User: What holds this nanobody against its target, a translation initiation inhibitor from Sphingomonadaceae?

Target: MPEWQEAQQQIGFAQAVRHGNMLRLSGTASMGDGFVSVHAGDFEAQLRHVYGAIGRTLDHYGVGFEAIVRETMYVTDMDALAAAIPLRRSFYGDGTFPAATAVEVRRLLLPELLVEIEVDAALPG

Starting nanobody: DVQLQESGGGLVQAGGSLRLSCAASGSILSLFSIGWWRQAPGKEREFVARIWDGGSISLADSVKGRFTISIDSAENTLALQMNRLKPEDTAVYYCFALEGRNYWGQGTQVTVSS

The predicted pose of the binder on its target:
Amino acid sequence: MPEWQEAQQQIGFAQAVRHGNMLRLSGTASMGDGFVSVHAGDFEAQLRHVYGAIGRTLDHYGVGFEAIVRETMYVTDMDALAAAIPLRRSFYGDGTFPAATAVEVRRLLLPELLVEIEVDAALPG
Amino acid sequence: DVQLQESGGGLVQAGGSLRLSCAASGSILSLFSIGWWRQAPGKEREFVARIWDGGSISLADSVKGRFTISIDSAENTLALQMNRLKPEDTAVYYCFALEGRNYWGQGTQVTVSS
């Protein structure tokens, strides 16, 4: 996978796992180089960063956001997510939206993280 | 609304090169992503290359080492340099942008003869 390869080995996770025609991505958060949080305090900047990282993973498998069939959003402030729904919608463009869940959690891996998104994507056969 | 217009397609022999260009009506640097997809007859559209708003570049495995994607900010154009072309690269190449909506160009034909 193109991002966080050292962290994947050190912590023990795969950024994406392909099983048959399904691609399962680990939860993605606003992490920069060196696996450190970026865009502290800025929910929309974190959201753009997360979808960018998801998009780059999907590019590696030759698909776009239209391939996402399931999305689970973990946030620390549901009011911030509600305000950002138009931005979230915009990453799917005019395409089909995935089955989606949103849940508020007490915290994510690092205290500066405001959103983490995990997705499943369907790959062509 | 973003309008995209491709150019530079044509007929080339295997092993040859072509350079595709995509002109955009608004600033390319303001887009979330811009890139190239292609569609061969009877096949689904497939990803070729993309530049993201942070400057990261994605390339399909089938074109890595042969294709280079770049932005000319002065001309406000996206380019795809295609080297060592193969018959399998024959397709209509579409410029694609994502910024609030999906935007597609009309496509430019690339034909690689053996």

Model: All structures and outcomes here are a model's predictions, plausible but untested by experiment. Numbering runs sequentially along each chain, not by an antibody scheme.

The nanobody lies against a target helix and nearby loops. Its F32 (CDR1) contacts the target's aromatic Y51, F65 and F91, while L98 (CDR3) meets F65. In CDR2, W52 rests along the helix and joins R50 and S58 in polar bonds to target D59. Binder D53 and E99 form salt bridges with R48, and R101 forms one with D94. Framework W37 touches target V63, and F47 touches D59 and G62.

User: What does F32→W + S58→D do?

Model: This mutant ranks far lower, and the model cannot place it reliably. Tryptophan may crowd the aromatic patch, and aspartate may repel target D59, which serine hydrogen-bonded. Either could be responsible.

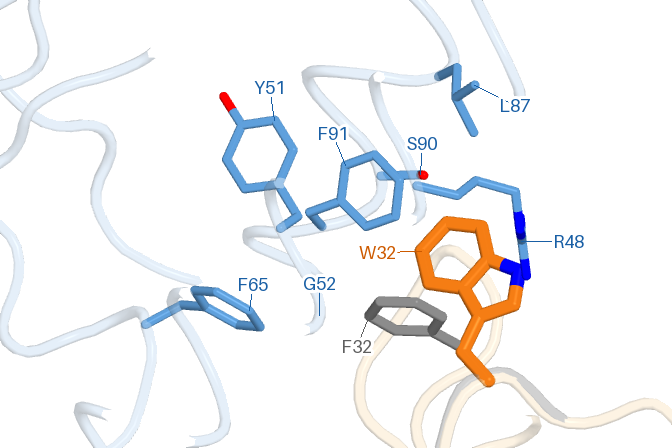
F32→W laid onto the earlier pose near target Y51, F65 and F91, with the old side chain gray, the new one orange and target residues blue. Throughout, dashed lines are the polar contacts of just the one model drawn; some don't hold up in repeat predictions, and the text doesn't count them.

User: How about R50→H + R101→N?

Model: Predicted affinity is higher, making this the template. H50 replaces the salt bridge to target D59 with a hydrogen bond and close packing. N101 gives up the D94 bridge and only grazes G93, and binder W52 loses touch with G52. However, binder N102 now lies against G93 with a backbone-to-backbone hydrogen bond. The shorter side chains may let CDR3 settle closer, though their contributions cannot be separated.

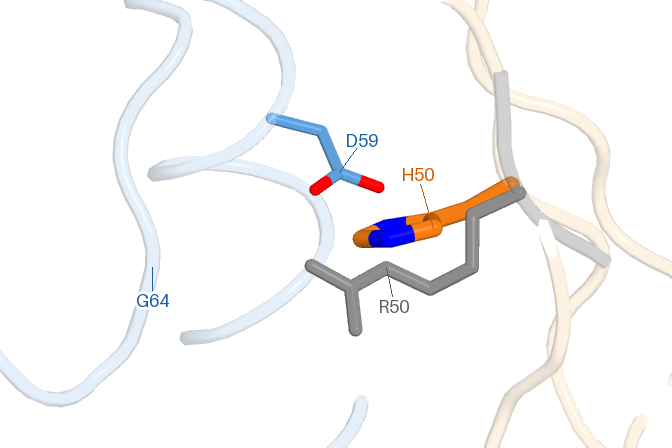
R50→H beside target D59 and G64.

User: And S56→W?

Model: It ranks lower. Serine and tryptophan both rest against target R56, so the large ring finds no new partner. The contacts do not explain the drop.

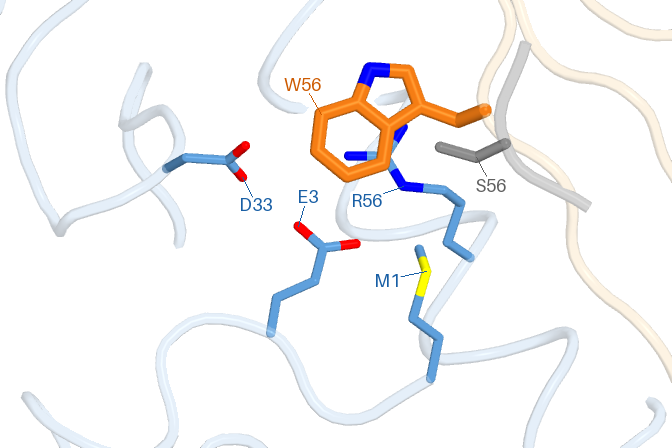
S56→W with target M1, E3, D33 and R56.

User: What happens with N102→D?

Model: Predicted affinity falls sharply, and the pose becomes uncertain. N102 hydrogen-bonds to target G93 through its backbone and also touches D94. Aspartate is nearly the same shape, so repulsion from D94 is a likely cause.

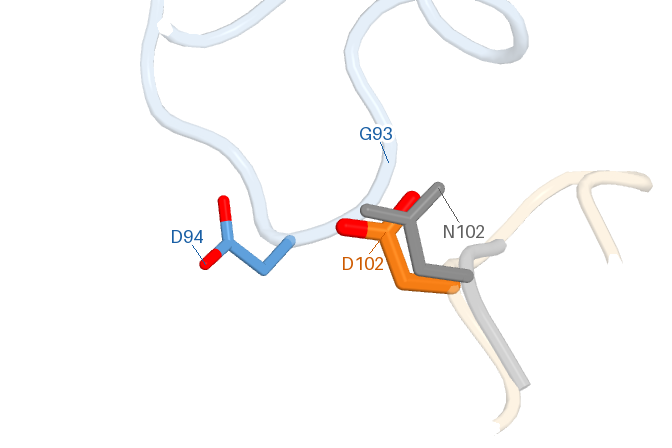
N102→D next to target G93 and D94.

User: What about S58→K + L98→V?

Model: The pair ranks far lower, with no dependable pose. Lysine could in principle pair with target D59, as serine's hydroxyl did, but it is much longer. Valine may fall short of F65, which leucine reaches. Neither effect is isolated.

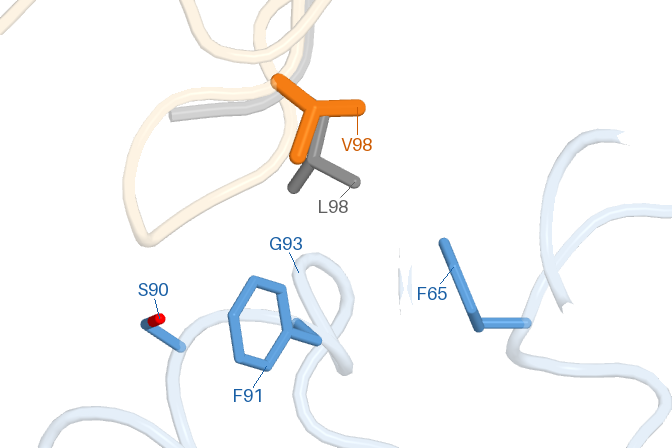
L98→V overlaid on the earlier pose, with target F65, S90, F91 and G93.

User: And L98→I?

Model: Predicted affinity is much lower. Isoleucine still touches target F65, but the backbone hydrogen bond between binder N102 and G93 disappears. Branching closer to the backbone may shift CDR3, even though the side chain's size is unchanged.

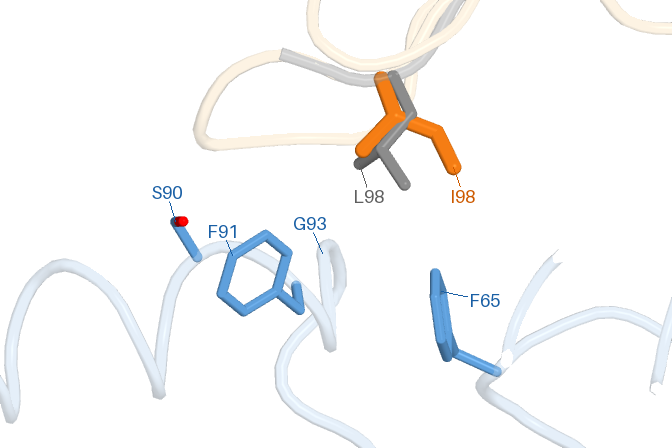
L98→I near target F65, S90, F91 and G93.

User: How does W52→N fare?

Model: It ranks far below the template and yields no trustworthy pose. W52 covers target G55, R56, D59 and F65 and hydrogen-bonds to D59. Glycine leaves a helix surface open to a flat ring, and asparagine probably cannot cover that area.

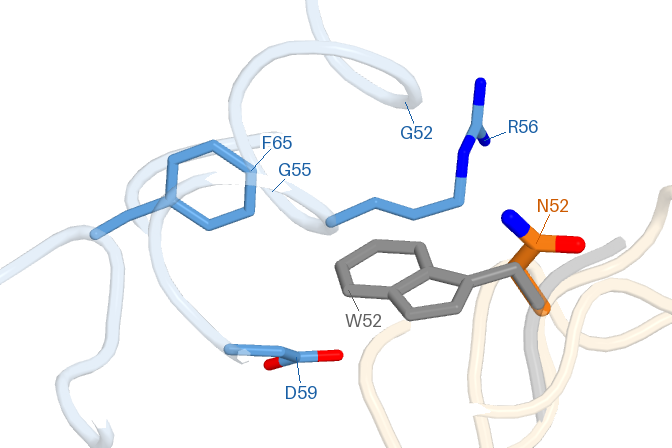
W52→N superimposed on the earlier pose, with target G52, G55, R56, D59 and F65.

User: What comes of F32→Y + L98→R?

Model: Predicted affinity drops steeply, and placement is unreliable. In the template, F32 sits among target R48, Y51, G52, F65 and F91, with L98 also against F65. Burying a hydroxyl or a charge in this largely nonpolar patch could be costly, but the pair does not show which matters.

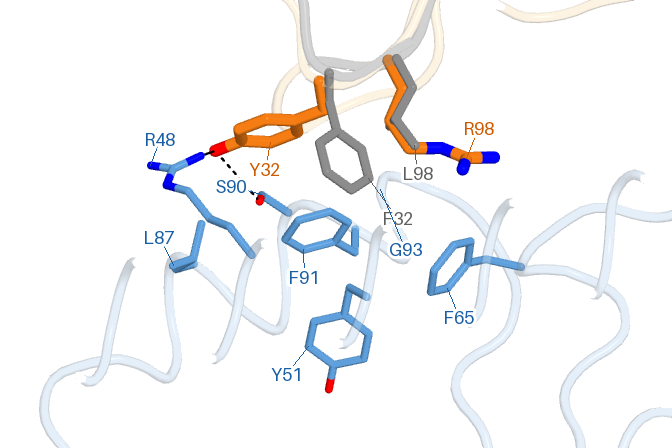
F32→Y + L98→R with target residues including Y51, F65 and F91.

User: What does F32→L do?

Model: This mutant ranks much lower, without a well-defined pose. Leucine stays hydrophobic, which suggests that target Y51, F65 and F91 need phenylalanine's size and flat shape too.

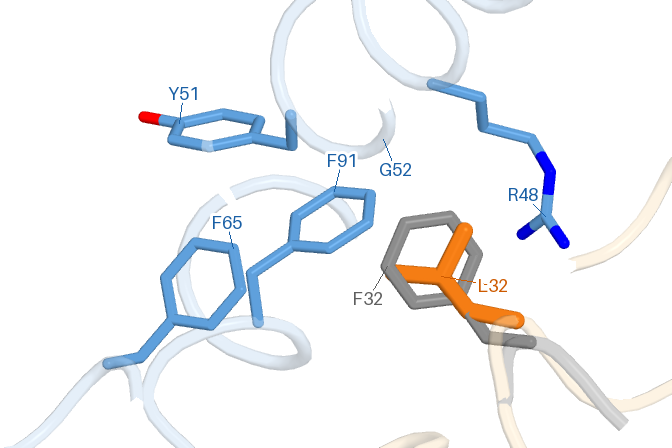
F32→L among target R48, Y51, G52, F65 and F91.

User: And G100→D?

Model: Predicted affinity is far lower, and the model finds no convincing arrangement. G100 only brushes target S90 and G93, so lost contacts explain little. The loop may need glycine's flexibility, or lack room for a charged side chain.

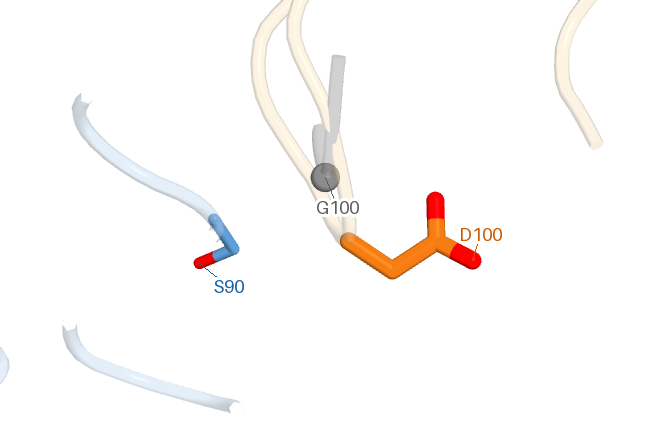
G100→D beside target S90.

User: What about F32→L + S58→R?

Model: Together they rank far lower, with the pose in doubt. The mutant replaces both the ring in the aromatic patch and the hydroxyl bonded to target D59. F32→L alone already causes a large drop, so this says little about arginine beyond its failure to compensate.

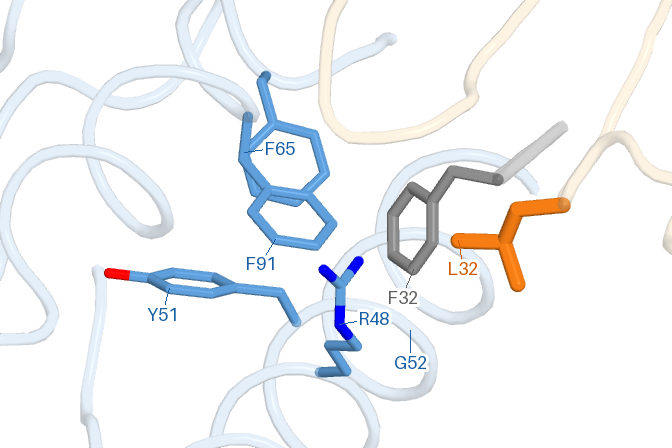
F32→L, from the double mutant, with target R48, Y51, G52, F65 and F91.

User: How does S58→V do?

Model: It ranks higher and becomes the template. Serine's hydrogen bond to target D59 goes, but valine nestles against R56, D59 and H60, and binder W52 regains contact with G52. Wider packing along the helix appears to outweigh the lost bond.

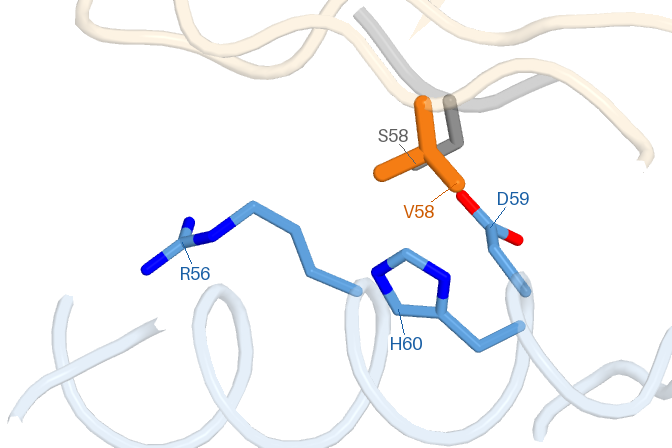
S58→V against target R56, D59 and H60.

User: And H50→Y?

Model: Predicted affinity is much lower, and no reliable pose emerges. Histidine both touches and hydrogen-bonds to target D59. Tyrosine can also donate a hydrogen bond, but its longer, rigid side chain may not fit this gap.

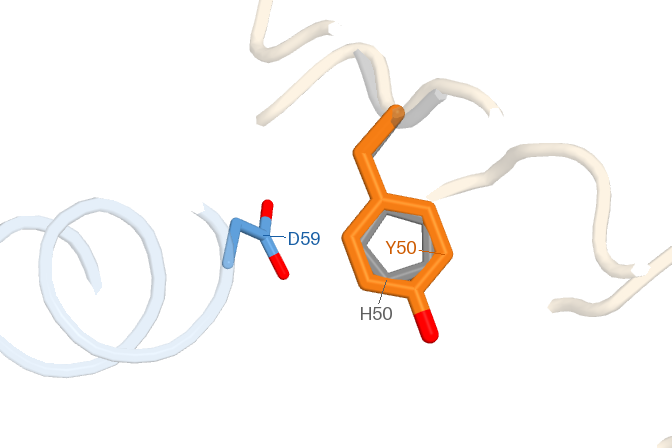
H50→Y laid onto the earlier pose beside target D59.

User: What happens with F32→K?

Model: The mutant ranks far lower and cannot be placed with confidence. Lysine removes the ring from target Y51, F65 and F91 and brings a positive charge near R48, both probably unfavorable.

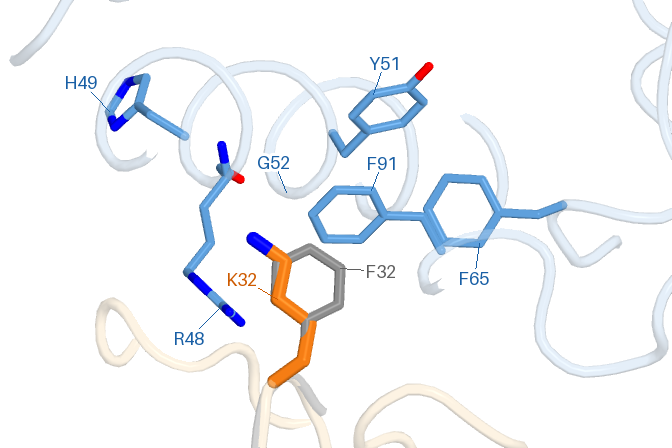
F32→K overlaid on the earlier pose, with target R48, H49, Y51, G52, F65 and F91.

User: How about D53→E + N102→H?

Model: Predicted affinity rises, and this mutant takes over as the template. D53 by now only skims target R48, whereas the longer glutamate forms a salt bridge. H102 exchanges the backbone bond with G93 for a hydrogen bond to F91's backbone, and lies against Y92 and G93. Binder N101 gains hydrogen bonds to D94 and its backbone, and L98 reaches F91, although F32 loses F65. Either mutation, or both, could account for the gain.

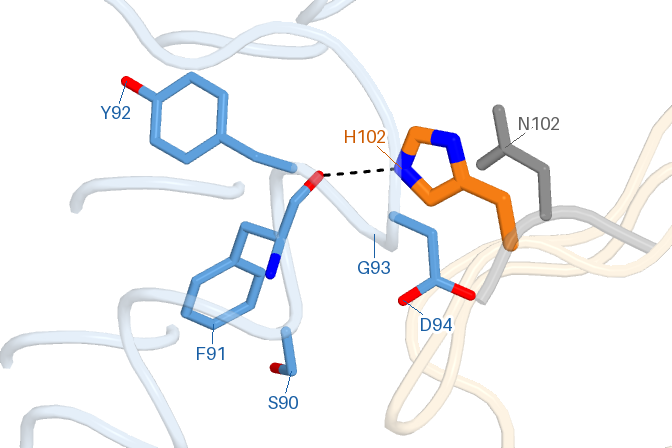
N102→H with target S90, F91, Y92, G93 and D94.

User: And V58→T?

Model: It ranks about the same, so valine stays. The similarly shaped threonine keeps contact with target R56 and D59, loses H60 and adds a hydrogen bond to D59. The exchange seems roughly even.

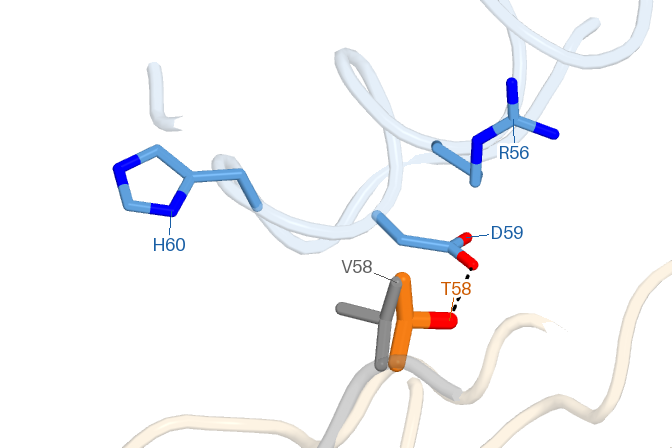
V58→T beside target R56, D59 and H60.

User: Which design comes out best overall?

Model: The one carrying R50→H + D53→E + S58→V + R101→N + N102→H. It ranks far higher than the start, and its interface is predicted with confidence.

Final nanobody: DVQLQESGGGLVQAGGSLRLSCAASGSILSLFSIGWWRQAPGKEREFVAHIWEGGSIVLADSVKGRFTISIDSAENTLALQMNRLKPEDTAVYYCFALEGNHYWGQGTQVTVSS

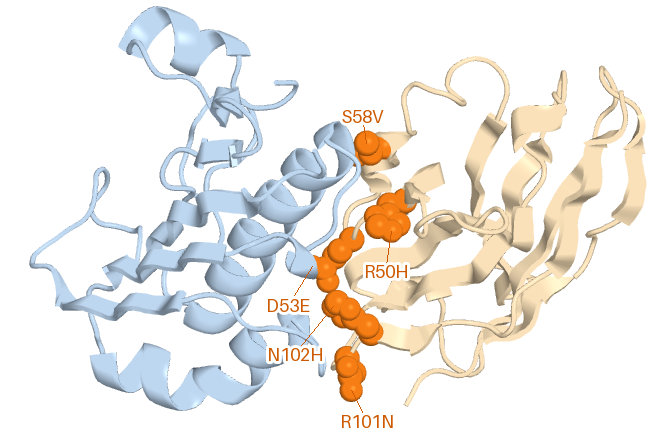
The whole final complex, with the target pale blue, the nanobody pale orange and side chains that differ from the start as orange spheres.

User: What does this target want from a binder?

Model: The predictions favor a closely fitted hydrophobic core: binder F32 against the target's Y51 and F91, L98 against F65 and F91, and W52 along the helix. Around target D59, they favor a compact hydrogen-bonding residue at binder position 50, here histidine, and a small branched one at 58, valine or threonine. Framework W37 and F47 cover the neighboring loop.

At the edges, the best design offers acidic E53 and E99 to target R48, and polar N101 and H102 to the stretch from F91 to D94. Its mutations at 50, 53, 101 and 102 are supported only in pairs.

The predictions disfavor leucine or lysine at binder position 32, a small replacement for W52, isoleucine at 98, bulky aromatics at 50 or 56, and aspartate at 100 or 102.